The binder, a nanobody, covers a mixed surface on the Activator of Hsp90 ATPase homologue 1/2-like C-terminal domain-containing protein. Its CDR1 and CDR2 rest mainly against helices, while CDR3 spreads across neighbouring strands and loops, where nonpolar side chains are bordered by charged ones. Every structure and effect described here is a computational prediction, not a measurement.

Target sequence: METIETLEFKIRIKASAEKVWSVLWNDETYKKWTGAFCEGSYAVSDWNEGDKIHFMSPNGEGMNSIIEKKTPNEYMAFKHLGEIKDFKELPIDDETKKWSGAMETYRLTVDDEFTDLVAQVDVVEKYIDYFKEAFPKGLETVKELSEK

Starting binder sequence: EVQLVESGGGVVQPGRSLRLSCAASGFTLSNFFMHWVRQAPGKGLEWIGNIFRYGVTNYNPSLKSLVTISRDDSTNTLYLQMNSLRAEDTAIYYCAREFAGPNWFRTGYLNFDYWGKGTLVTVSS

Numbering is sequential along each chain and follows no antibody scheme. Each round changes the baseline, the best binder so far, and is compared with it.

## Round 1: E98W, W104I

With E98W and W104I in CDR3, predicted binding is much weaker. In the baseline, Glu98 forms a salt bridge with target Lys126, and Trp104 lies against target Tyr127 and Phe131. The variant cannot be placed reliably, and losing either the charge or the ring could be responsible.

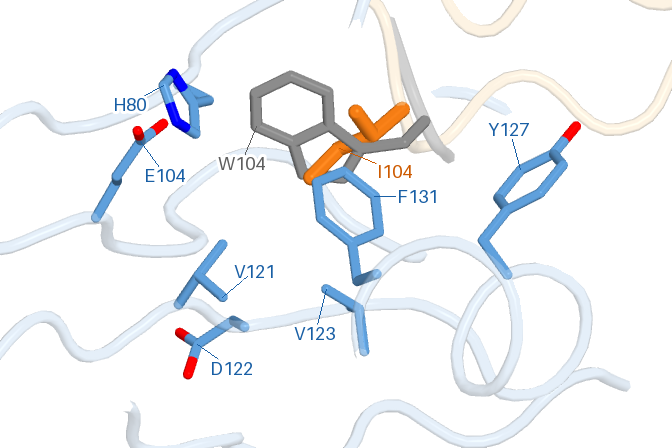
W104I near target Val123, Tyr127 and Phe131, with the old side chain gray, the new one orange and target residues blue. Throughout, dashed lines are the polar contacts of just the one model drawn; the description keeps to bonds found in a majority of the models.

## Round 2: F105I

F105I in CDR3 gives a poorer predicted binder. Phe105 occupies a largely nonpolar patch that includes target Met63, His80, Trp99 and Ala102. The variant has no dependable pose, but the shorter, beta-branched isoleucine plausibly covers this patch less well.

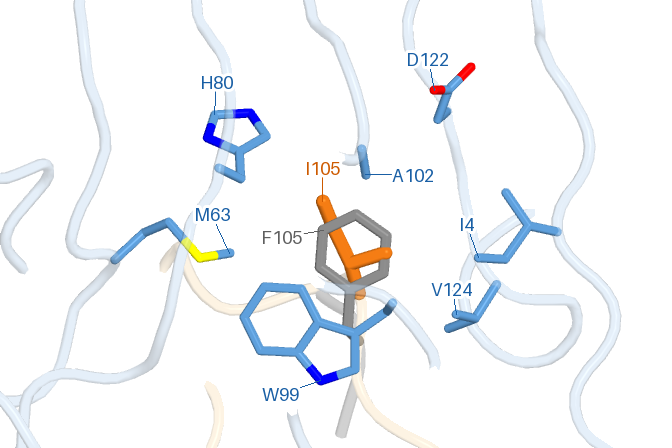
F105I beside target Met63, His80, Trp99 and Ala102.

## Round 3: F52G, F99Y, F105P, N111G

Combining F52G in CDR2 with F99Y, F105P and N111G in CDR3 greatly reduces predicted binding. Glycine removes the ring that meets target Tyr130, and proline removes the one on the nonpolar patch. Phe99 lies beside target Ser57, while Asn111 only grazes target Lys126. No reliable complex emerges, and the effects cannot be separated.

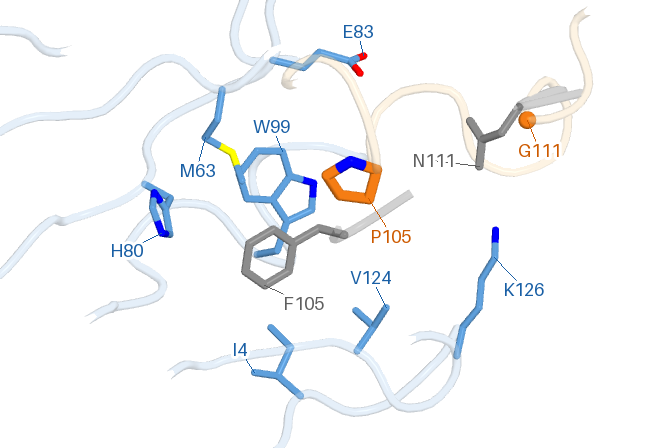
F105P and N111G, with the variant laid onto the earlier pose, near target Met63, Trp99 and Lys126.

## Round 4: W104R

W104R in CDR3 weakens predicted binding. A flexible, charged side chain replaces the ring against target Tyr127 and Phe131. The new placement is uncertain, but the result suggests that this aromatic site accommodates arginine poorly.

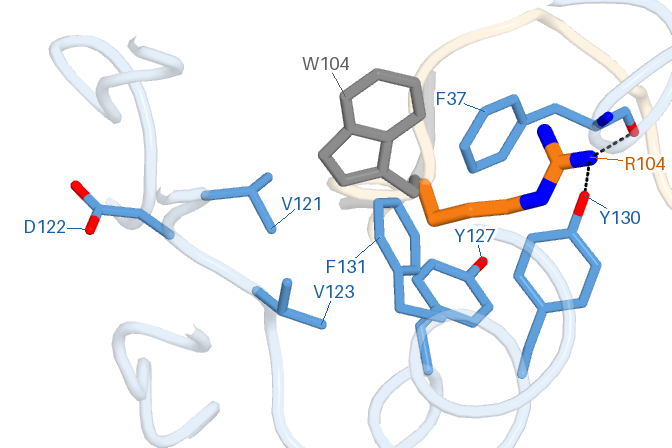
W104R among target Phe37, Tyr127, Tyr130 and Phe131.

## Round 5: F99Y

F99Y in CDR3 improves predicted binding and joins the baseline. Tyrosine touches target Cys38, Ser57 and Asn59 just as phenylalanine does, so these contacts do not explain the gain. Elsewhere, binder Asn103 gains packing against target Glu83, and binder Phe105 loses it against target Val124.

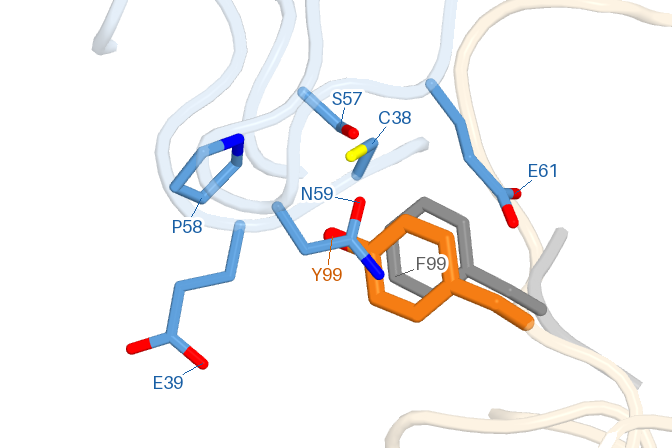
F99Y beside target Cys38, Ser57 and Asn59.

## Round 6: A100P, F105M

With A100P and F105M in CDR3, predicted affinity rises sharply, and both are carried forward. Pro100, like alanine, only brushes target Phe37 and Cys38, though it may stiffen the loop. Met105 keeps most of the nonpolar patch, exchanging target His80 for Ile4 and Val123. Binder Arg53 also gains a hydrogen bond to the target Phe37 backbone. Neither change can be credited alone.

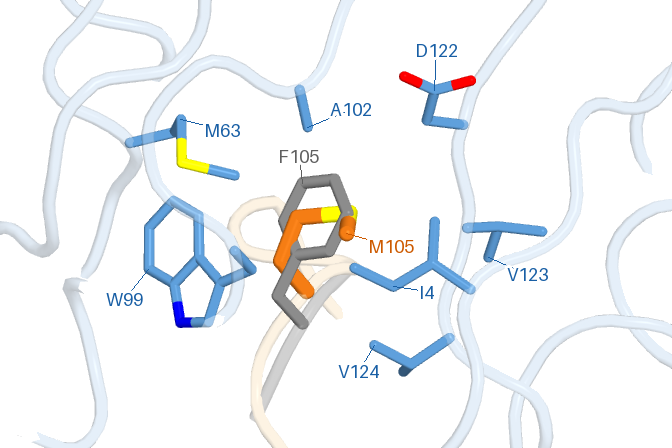
F105M among target Ile4, Met63, Trp99 and Val123.

## Round 7: F52R, R53S, E98L, G108K

F52R and R53S in CDR2, with E98L and G108K in CDR3, make a much poorer predicted binder. The pose shifts: Arg52 forms salt bridges with target Asp129 and Glu133, and Ser53 hydrogen-bonds to target Glu133 and Lys137. These gains apparently fail to offset the lost bonds from Arg53 to the target backbone at Gly35, Ala36 and Phe37, and from Glu98 and Gly108 to target Lys126.

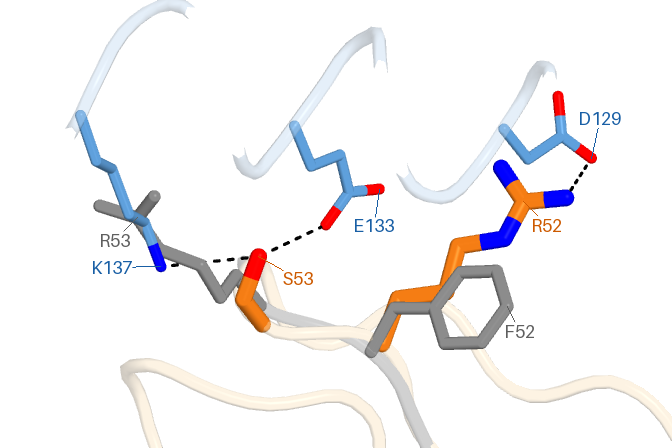
R53S and F52R, with the old binder laid onto the new pose, near target Asp129, Glu133 and Lys137.

## Round 8: Y99F, P100Y, N103Y, Y109W

After the CDR3 changes Y99F, P100Y, N103Y and Y109W, predicted affinity falls steeply. Y99F reverses the favourable change of round 5. The others add bulk where the baseline meets target Cys38, Met63 and Lys126, respectively. Crowding is possible, but there is no trustworthy pose to confirm it.

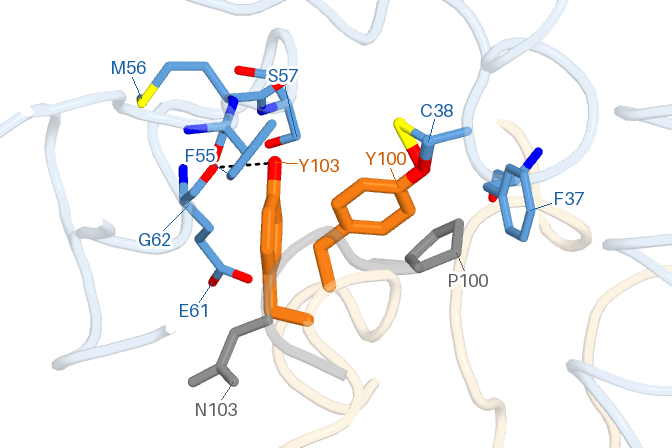
N103Y and P100Y near target Phe37, Cys38, Phe55 and Gly62.

## Round 9: N103K

N103K in CDR3 leaves predicted binding much weaker. Asn103 rests on target Met63 and hydrogen-bonds to target Glu83, whereas lysine finds no consistent partner. A nearby acid evidently does not guarantee a salt bridge.

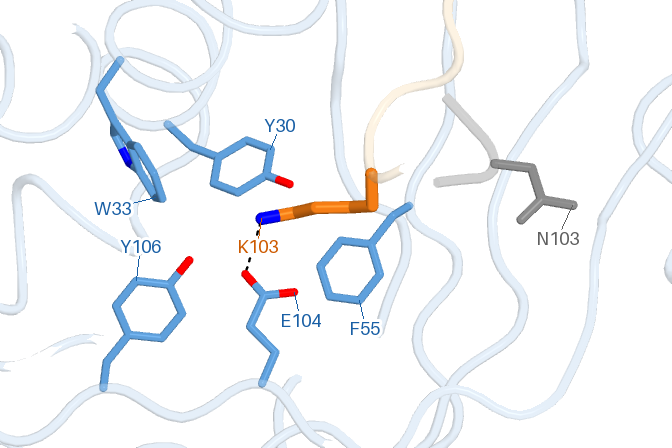
N103K, with the old binder laid onto the new pose, near target Tyr30, Trp33 and Phe55.

## Round 10: N103G

At the same position, N103G greatly reduces predicted binding. Glycine only skims target Gly62, Met63 and Tyr127, and the bond to target Glu83 disappears. Together with lysine, this points to a need for a compact polar side chain.

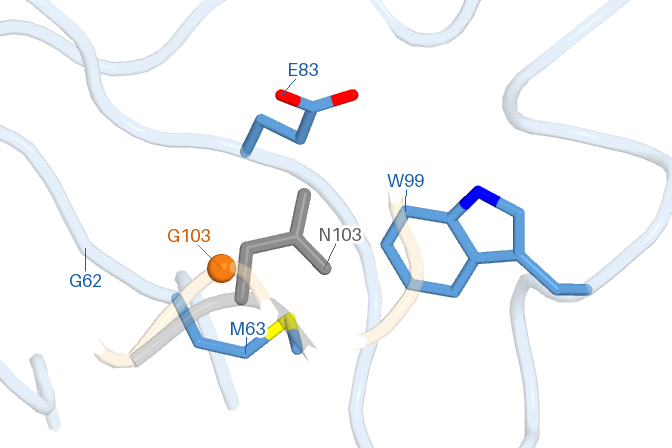
N103G beside target Gly62, Met63, Glu83 and Trp99.

## Round 11: Y99A

Y99A in CDR3 yields a far poorer predicted binder. Tyr99 lies along target Ser57, Pro58 and Asn59. The variant has no well-defined placement, and alanine is probably too small to cover this stretch.

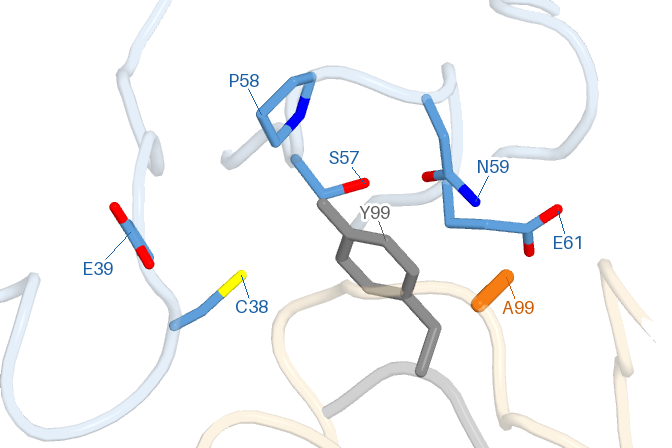
Y99A beside target Ser57, Pro58 and Asn59.

## Round 12: W104F

With W104F in CDR3, predicted binding is essentially unchanged, and the baseline keeps tryptophan. Both rings contact target Phe37, Tyr127, Tyr130 and Phe131. Given the arginine result, aromatic character seems to matter more here than ring size.

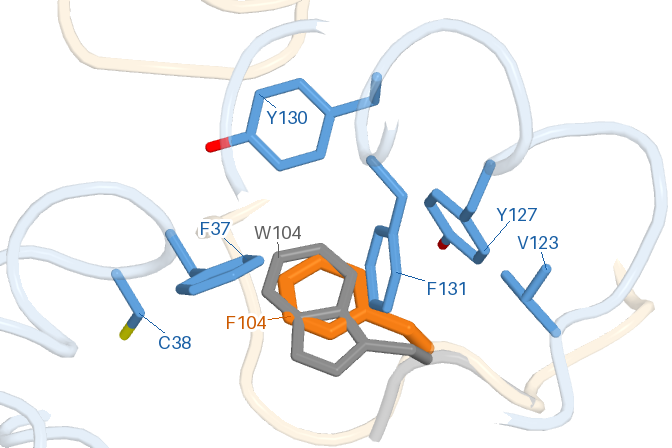
W104F among target Phe37, Tyr127, Tyr130 and Phe131.

## Round 13: F33Y, F52L, G108Y, Y109F

F33Y in CDR1, F52L in CDR2, and G108Y and Y109F in CDR3 together make predicted binding far weaker. In the baseline, Phe33 and Phe52 lie against target Tyr127 and Tyr130, while binder Gly108 and Tyr109 engage target Lys126. The variant cannot be positioned with confidence, leaving the cause unresolved.

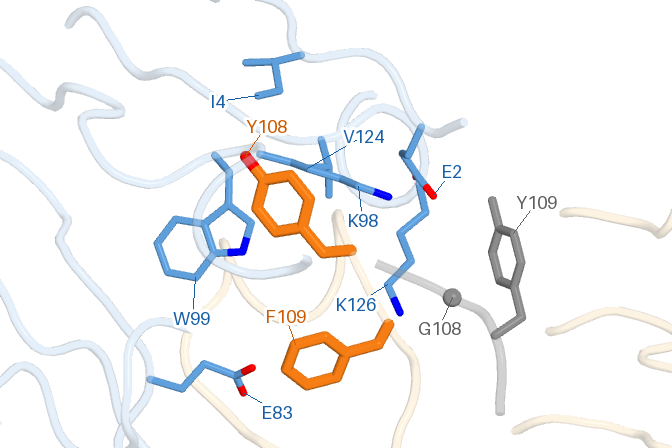
G108Y and Y109F, with the variant laid onto the earlier pose, near target Glu2, Trp99 and Lys126.

## Round 14: F52L

F52L alone in CDR2 makes predicted binding stronger and enters the baseline. Leucine keeps contact with target Tyr130 but loses target Tyr127, while binder Pro100 settles against target Cys38. These contacts offer no clear explanation. The loss in round 13 therefore seems to involve the accompanying changes.

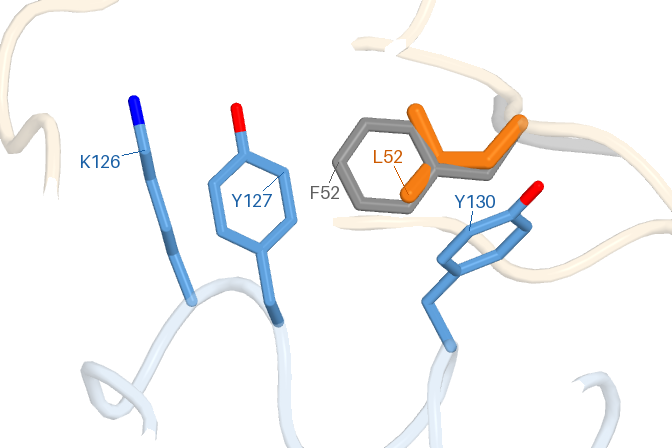
F52L beside target Lys126, Tyr127 and Tyr130.

## Round 15: N58Q, G101Q, M105F, G108D

With N58Q in CDR2 and G101Q, M105F and G108D in CDR3, predicted affinity rises, and all are retained. The longer Gln58 reaches the target Lys126 backbone with a hydrogen bond, and Gln101 meets target Glu61. Phe105 regains target His80 and Val124. Asp108 gives up the backbone bond to target Lys126 and sits near target Glu95, a potentially repulsive pairing. The gain belongs to the set and may conceal individual costs.

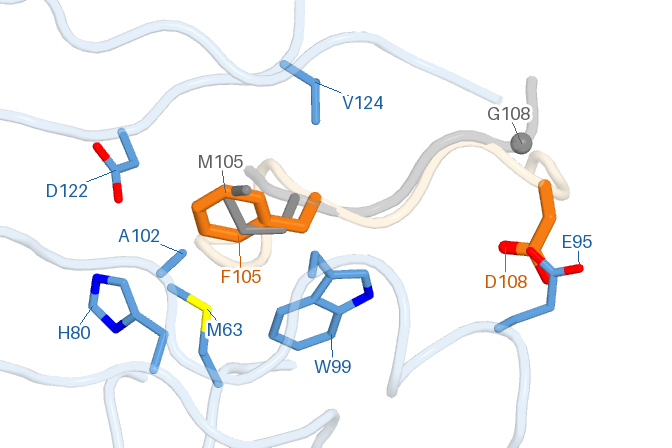
M105F and G108D near target His80, Glu95, Trp99 and Val124.

## Round 16: Y99S, F105P

Y99S and F105P in CDR3 sharply reduce predicted binding. Ser99 trades packing against target Pro58 for a hydrogen bond to target Asn59 and contact with target Glu61. Pro105 touches only target Val124 and Tyr127, leaving most of the nonpolar patch. Losing either ring could account for the decline.

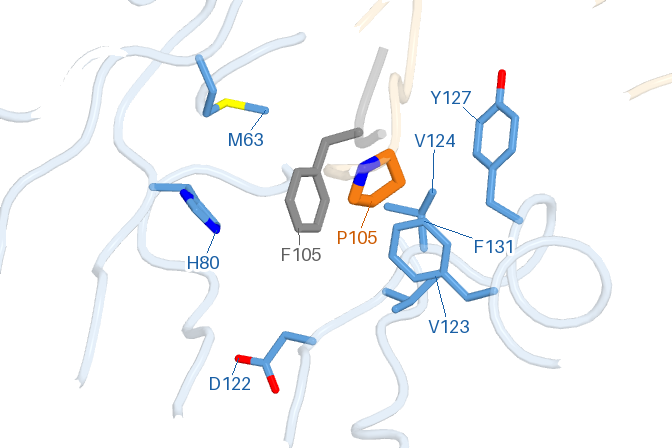
F105P near target Met63, His80, Val124 and Tyr127.

## The best design

The baseline from round 15 is the best overall and a far better predicted binder than the start, with a confidently modelled interface. It carries F52L, N58Q, F99Y, A100P, G101Q and G108D, with position 105 back at phenylalanine.

Final binder sequence: EVQLVESGGGVVQPGRSLRLSCAASGFTLSNFFMHWVRQAPGKGLEWIGNILRYGVTQYNPSLKSLVTISRDDSTNTLYLQMNSLRAEDTAIYYCAREYPQPNWFRTDYLNFDYWGKGTLVTVSS

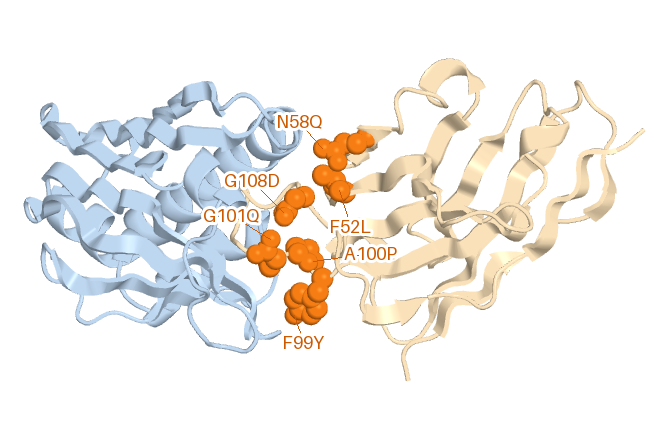
The whole final complex, with the target pale blue, the binder pale orange and side chains that differ from the start as orange spheres.

## What the target wants

The predictions favour an interface carried mainly by CDR3. Binder position 104 suits tryptophan or phenylalanine against target Phe37, Tyr127, Tyr130 and Phe131. Position 105 suits phenylalanine or methionine across the patch around target Met63 and Trp99. Tyrosine is preferred at binder position 99, and asparagine at 103, although its bond to target Glu83 is absent from the final model.

In CDR2, leucine is favoured over phenylalanine at 52, beside target Tyr130, while binder Arg53 and Tyr54 hydrogen-bond to the target backbone around Ala36. Binder Gln58, Pro100, Gln101 and Asp108 are supported only in combination with other changes.

The predictions argue against alanine at 99, lysine or glycine at 103, arginine at 104 and isoleucine at 105. Proline at 105 is also suspect, although it is never tested alone.